# Single-residue swaps in a minibinder against a DUF2249 domain-containing protein

The target is a DUF2249 domain-containing protein from Bacteroidota.

Target sequence: MLKIINTFEPIPLIGLLKKKGYGHWTAALGDTCYETYFFRQTKPTDDTASILAAPQAGEAGWEALLQQYQNGLQQLDVRALEMPQPMICILDALAQLPHGQALYVRHKRLPLYLLPELAQRGYAYRSREVSETEVHLLIFPN

Starting binder sequence: GNSRRLRYRMIIFFDDGEVLTGEIDVPANDKKALVKKMSKVKKKVEKKYGGNPEIVDIVLAWLVAVYANFKKELQ

Here is the predicted structure of the unmutated complex.
Amino acid sequence: MLKIINTFEPIPLIGLLKKKGYGHWTAALGDTCYETYFFRQTKPTDDTASILAAPQAGEAGWEALLQQYQNGLQQLDVRALEMPQPMICILDALAQLPHGQALYVRHKRLPLYLLPELAQRGYAYRSREVSETEVHLLIFPN
Amino acid sequence: GNSRRLRYRMIIFFDDGEVLTGEIDVPANDKKALVKKMSKVKKKVEKKYGGNPEIVDIVLAWLVAVYANFKKELQ
Repeated sequence: MLKIINTFEPIPLIGLLKKKGYGHWTAALGDTCYETYFFRQTKPTDDTASILAAPQAGEAGWEALLQQYQNGLQQLDVRALEMPQPMICILDALAQLPHGQALYVRHKRLPLYLLPELAQRGYAYRSREVSETEVHLLIFPN
Repeated sequence: GNSRRLRYRMIIFFDDGEVLTGEIDVPANDKKALVKKMSKVKKKVEKKYGGNPEIVDIVLAWLVAVYANFKKELQ
């Protein structure tokens, strides 16, 4: 069981741990004080560790999305940056992203820890593994 | 203005009784101090738990939440 005490609601953390098979329970102790408990469920959701072959269908629409955003696609390369700079650069770029535009990110790996925050902000994403050390991440309004 | 401090605290209780704590305490509007402390937390966790990517990912997700809150508090 994990207990995490924050001075703010940890929605991105809850989302990440749900993907890893954790259940959660949250108690609000005050306006800026939340305690969230995580426990490992006895039956994790599916064999998602092997799902990489199945999400090949998740690349459907990659070229269509690139075409859709061809005149409003911002590019960002964070492969040379050390944590926490990749997450900061991506989040800052999204905050400055003009309405109707998308963000194309070159990253060393798929930043799983970031994806719940993208969803919280109303963004969808697609990813494509280019090599063992390069993943492209297309972030766009949902 | 915004010379107040922002405090972020994480406490993780593991099944074997071990406890991991993280704390970031910085002046509001001081992004450089925040980034420096985030980097220190990441380094400490990787030094102790770098062989367990689940624990590292939990801490990284906490750092995302910290940064998101910091930016919101500037508003």

All structures and outcomes described here are computed predictions that have not been checked by measurement.

## 1. Y67F

The first candidate makes the swap Y67F in helix 2 of the starting binder, the initial template. It is predicted to bind far more weakly. Binder Y67 rests against target I88, L91 and D92 and hydrogen-bonds to D92, whereas the variant has no reliably modelled binding position. Phenylalanine keeps the ring and drops only the hydroxyl, which suggests that the bond to D92 is an important anchor.

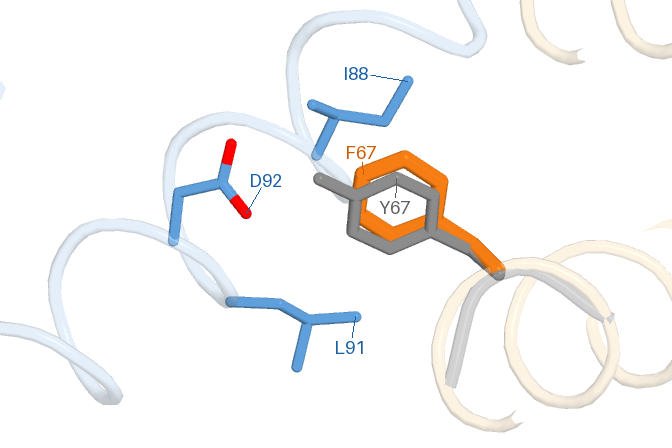
Y67F is shown near target I88, L91 and D92, with the variant laid onto the template's pose, the old side chain gray, the new one orange and target residues blue. Only one of the repeated predictions is pictured each time, with dashes for its possible hydrogen bonds; some don't hold up in repeat predictions, and the text doesn't count them.

## 2. E54S

Taken on its own, E54S in helix 2 appears to strongly disfavor binding in the model. Binder E54 lies against target Y22, hydrogen-bonds to it and forms a salt bridge with target R40. With serine, the binder cannot be placed with confidence. A short, uncharged side chain probably cannot replace these interactions, and the template keeps E54.

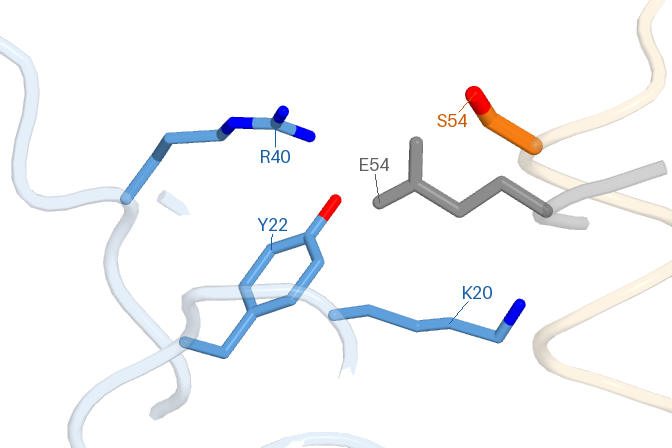
E54S is shown with target K20, Y22 and R40.

## 3. K31M

K31M, in helix 1, is predicted to make a much worse binder. Binder K31 forms a salt bridge with target D92, and the variant yields no dependable model of the complex. Methionine has a similar reach but no charge. Like Y67F, this result suggests that D92 needs polar partners, and K31 stays.

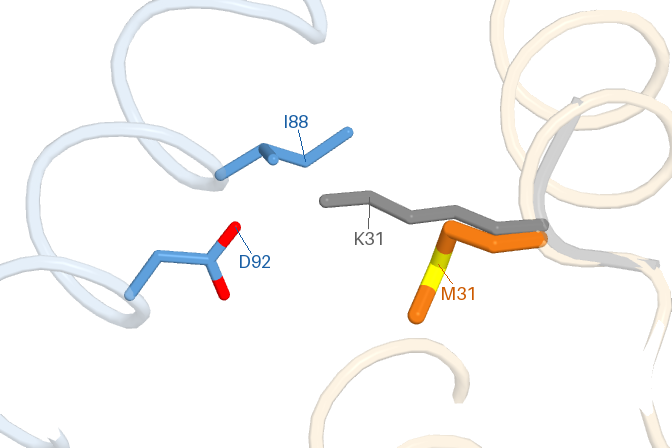
K31M is shown with target I88 and D92, with the variant laid onto the template's pose.

## 4. D15E

The loop swap D15E is expected to leave complex formation about unchanged and is not kept. Binder D15 hydrogen-bonds to the backbone of target M1, while the longer glutamate only grazes that residue. Binder I12 and F14 also lose their packing against target I4 and L2, respectively. This part of the interface seems to tolerate some loosening.

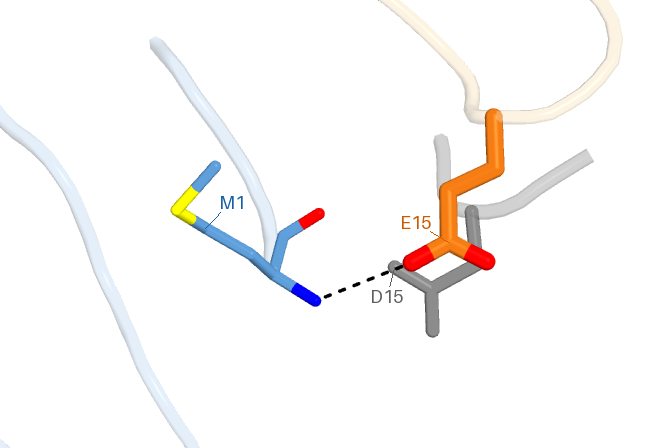
D15E is shown with target M1.

## 5. V66F

Against the template, the helix 2 variant V66F is predicted to bind much more weakly. Binder V66 sits against target F8, but with phenylalanine the model finds no convincing arrangement of the complex. Both side chains are hydrophobic, so the likely problem is too much bulk beside F8. Valine is retained.

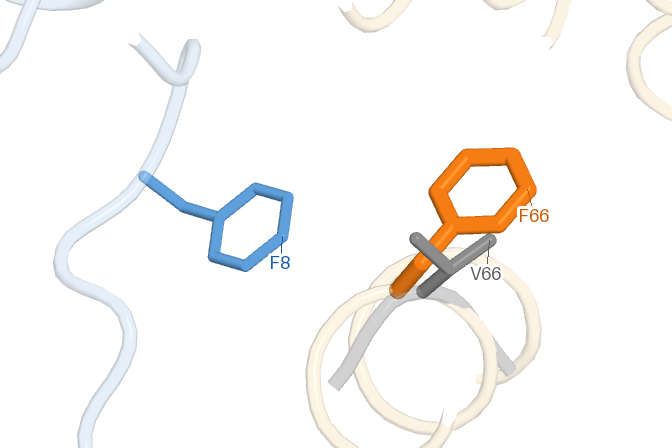
V66F is shown with target F8.

## 6. I12G

By itself, I12G in strand 1 appears binding-neutral in the model, and the template is unchanged. Binder I12 packs against target I4, whereas glycine only brushes target L2, K3 and I4. Binder I11 also loses its contact with target I5. Since an entire side chain can go at little computed cost, this packing probably contributes little here.

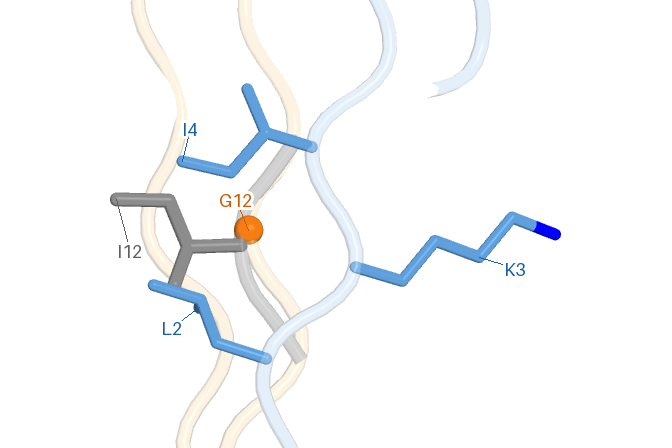
I12G is shown with target L2, K3 and I4.

## 7. L63F

L63F, in helix 2, is predicted to make a better binder and becomes the template. Binder L63 packs against target M87, while the new ring makes only light contact with target P84 and M87, so its direct contacts do not explain the gain.

The surroundings shift, however. Binder M38 and Y67 gain contact with target M87, and binder V35 moves from target I88 to P84. In strand 1, R7 loses its backbone hydrogen bond to target T7, and I11 leaves target I5. The larger residue may help by resettling both helices on the hydrophobic patch around M87.

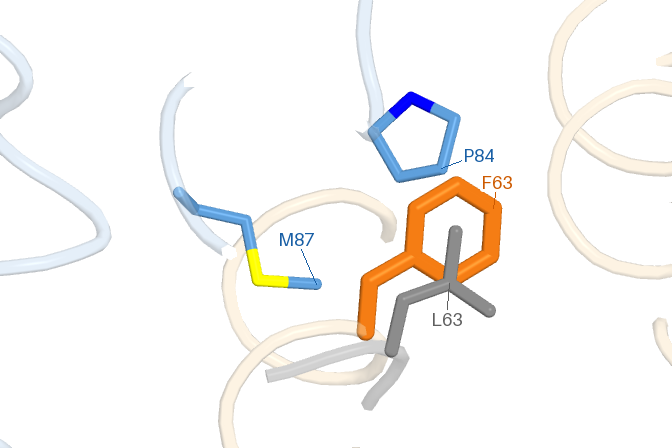
L63F is shown with target P84 and M87.

## 8. M10Q

M10Q, in strand 1, is expected to favor complex formation and joins L63F in the template. Binder M10 lies against target L2 and I4. Glutamine gives up L2, keeps I4 and adds a hydrogen bond to target N6.

Backbone-to-backbone hydrogen bonds also appear from binder R9, I11 and F13 to target T7, I5 and K3, respectively, while binder N69 loses contact with target F8. This alternating pattern is typical of paired β-strands. The glutamine amide plausibly holds the strand in a position where the backbones can pair.

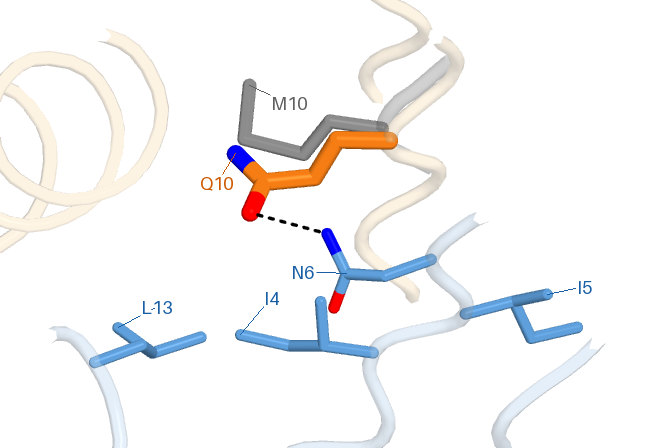
M10Q is shown with target I4, I5, N6 and L13, with the old binder laid onto the new pose.

## 9. K36R

The helix 1 variant K36R and the template are predicted to bind about equally. Neither lysine nor arginine makes a lasting contact with the target from this position, and the swap preserves the positive charge, which probably explains the lack of effect. K36 is kept.

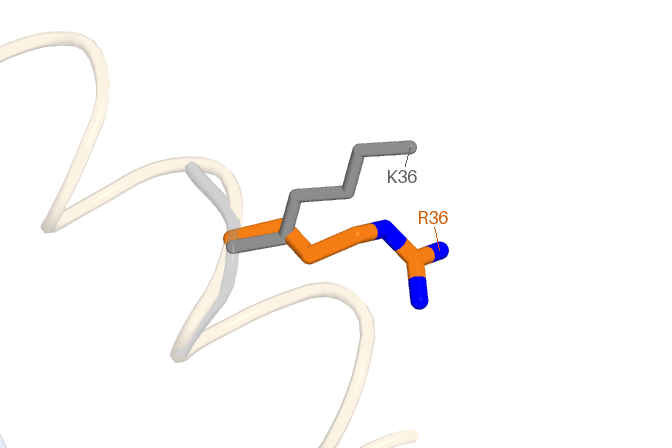
K36R is shown, with no target residue close enough to be drawn.

## 10. F13Y

Considered alone, F13Y in strand 1 appears neutral for predicted binding and is not adopted. Both residues pair their backbone with target K3 and lay their ring against target K3 and I5. The added hydroxyl gains no new partner, in contrast to the hydroxyl of binder Y67, which has a target carboxylate to bond with.

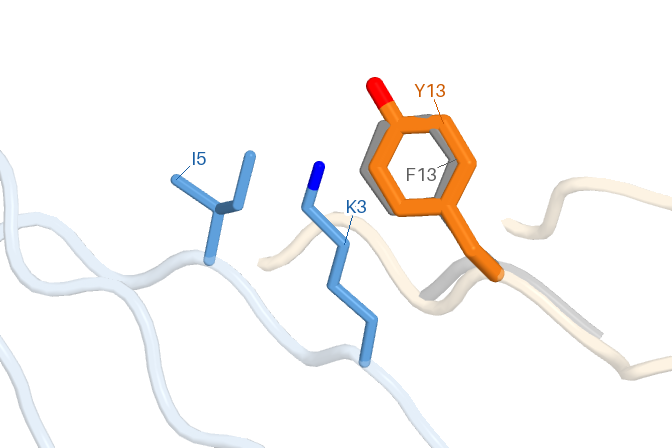
F13Y is shown with target K3 and I5.

## 11. D57F

D57F, in helix 2, is computed to be a far worse binder and is discarded. Binder D57, which pairs with target K20 in the starting design, forms a salt bridge with target R109 in this template. Phenylalanine trades that bridge for packing against target L16, L17 and K20.

Binder E54 gains a salt bridge with target R40, and binder A61 shifts from target Y113 to L16, while binder V64 loses target M87 and L114. The new contacts apparently cannot make up for the lost charge pair and the disturbed packing of V64.

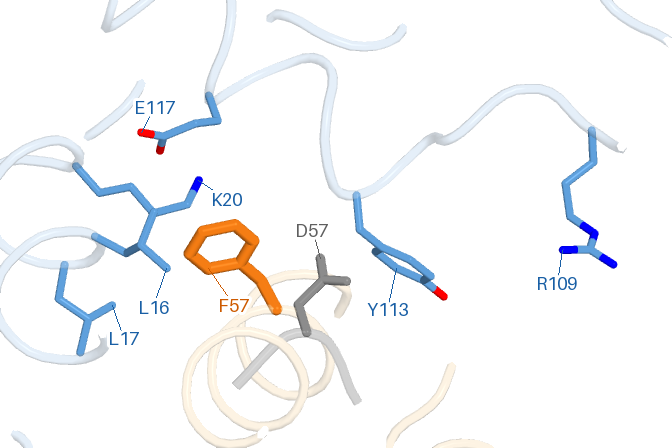
D57F is shown with target L16, L17, K20, R109, Y113 and E117.

## 12. F63A

F63A, in helix 2, is expected to strongly disfavor complex formation, so F63 stays. The phenylalanine lightly touches target P84 and M87, and alanine is similarly marginal against target M83 and M87. Binder A61 also loses contact with target L13.

These changes seem small for so large an effect. Together with L63F, the result suggests that bulk at position 63 matters, perhaps by supporting the helices in an arrangement that fits the target.

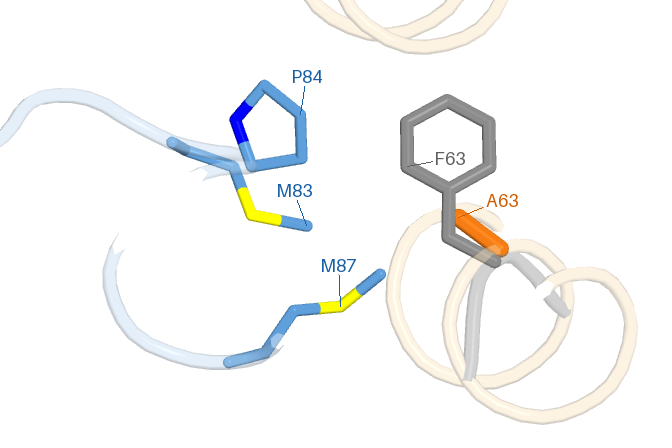
F63A is shown with target M83, P84 and M87.

## 13. F13M

Compared with the template, the strand 1 variant F13M is predicted to bind about the same and is not carried forward. Methionine keeps the backbone hydrogen bond and the packing with target K3. It loses target I5, which binder I11 now packs against. Position 13 may contribute mainly through its backbone, as that bond persists with phenylalanine, tyrosine and methionine.

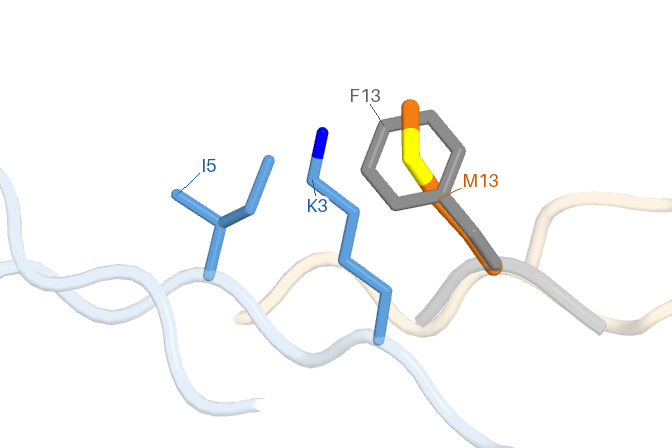
F13M is shown with target K3 and I5.

## 14. K42G

Taken on its own, K42G in helix 1 appears to favor binding in the model, and this candidate becomes the template. Binder K42 rests on target M83, which glycine scarcely reaches. Binder E46 and F63 now pack against M83, and binder V35 regains target I88. Meanwhile, binder M38 loses target M87 and binder A61 loses target Y113.

Glycine usually destabilizes a helix, but removing the long, charged lysine may let other residues settle around the hydrophobic M83.

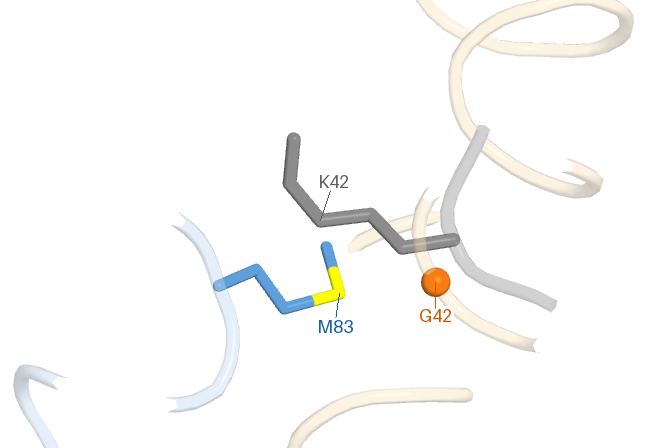
K42G is shown with target M83.

## 15. F13Y

F13Y, now made on the template carrying G42, is again predicted to be a neutral change and is not kept. Like phenylalanine, tyrosine makes the backbone hydrogen bond with target K3 and contacts target K3 and I5. The change in helix 1 seems not to alter what this strand position accepts.

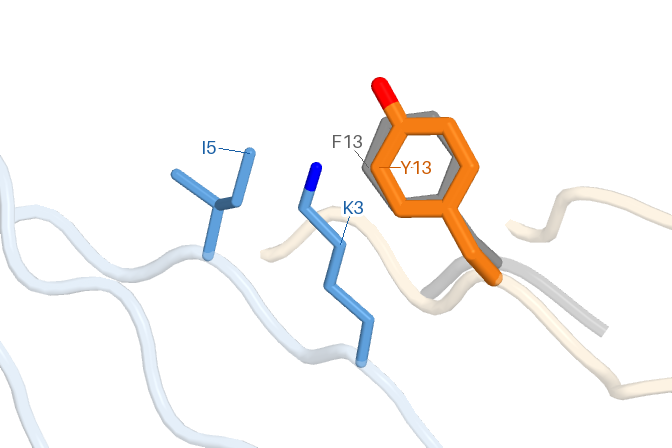
F13Y is shown beside target K3 and I5.

## 16. G42I

G42I, in helix 1, is expected to leave complex formation essentially unaffected, so G42 remains. Isoleucine restores the direct packing against target M83 that glycine lacks, and binder V56 also reaches M83. In exchange, binder F63 loses M83 and binder Y67 loses target M87.

These changes may offset each other. Because isoleucine does about as well as glycine, the benefit of K42G more likely comes from removing lysine than from making the position small.

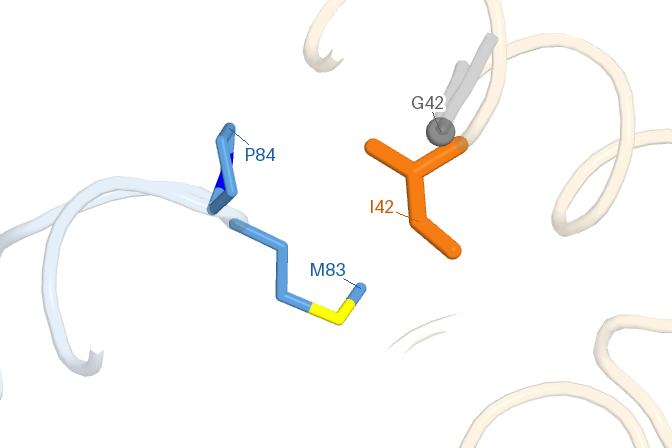
G42I is shown with target M83 and P84.

## Final design and target preferences

The best design carries L63F, M10Q and K42G. It is predicted to bind far better than the starting binder, with a confidently modelled interface.

Final binder sequence: GNSRRLRYRQIIFFDDGEVLTGEIDVPANDKKALVKKMSKVGKKVEKKYGGNPEIVDIVLAWFVAVYANFKKELQ

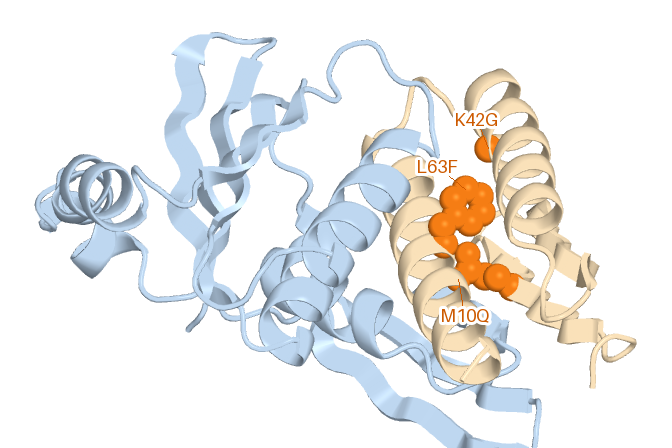
The whole final complex is shown with the target pale blue, the binder pale orange and the side chains that differ from the start as orange spheres.

The predictions favor a binder that pairs a strand with target K3, I5 and T7 and lays its helices over the hydrophobic surface formed by target F8, P12, L13, M83, P84, M87 and I88. On the binder strand, they prefer glutamine at position 10, where it can hydrogen-bond to target N6. In the binder helices, they favor a large aromatic residue at 63, a compact hydrophobic one at 66, and glycine or isoleucine over lysine at 42. Binder L60, V64 and A65 also line the interface, although no candidate tests them.

Around this packing, the predictions favor polar anchors: a positive charge at binder 31 and a tyrosine hydroxyl at 67 for target D92, and an acidic residue at 57 for target R109. Glutamate at binder 54 matters in the starting design, although it is not among the final contacts. Binder positions 12, 13, 15 and 36 tolerate the swaps tried but show no predicted gain from them.

The changes to avoid, by these predictions, are stripping an anchor of its charge or hydroxyl, trading the salt bridge at 57 for hydrophobic contact, placing a bulky ring at 66 and shrinking the side chain at 63.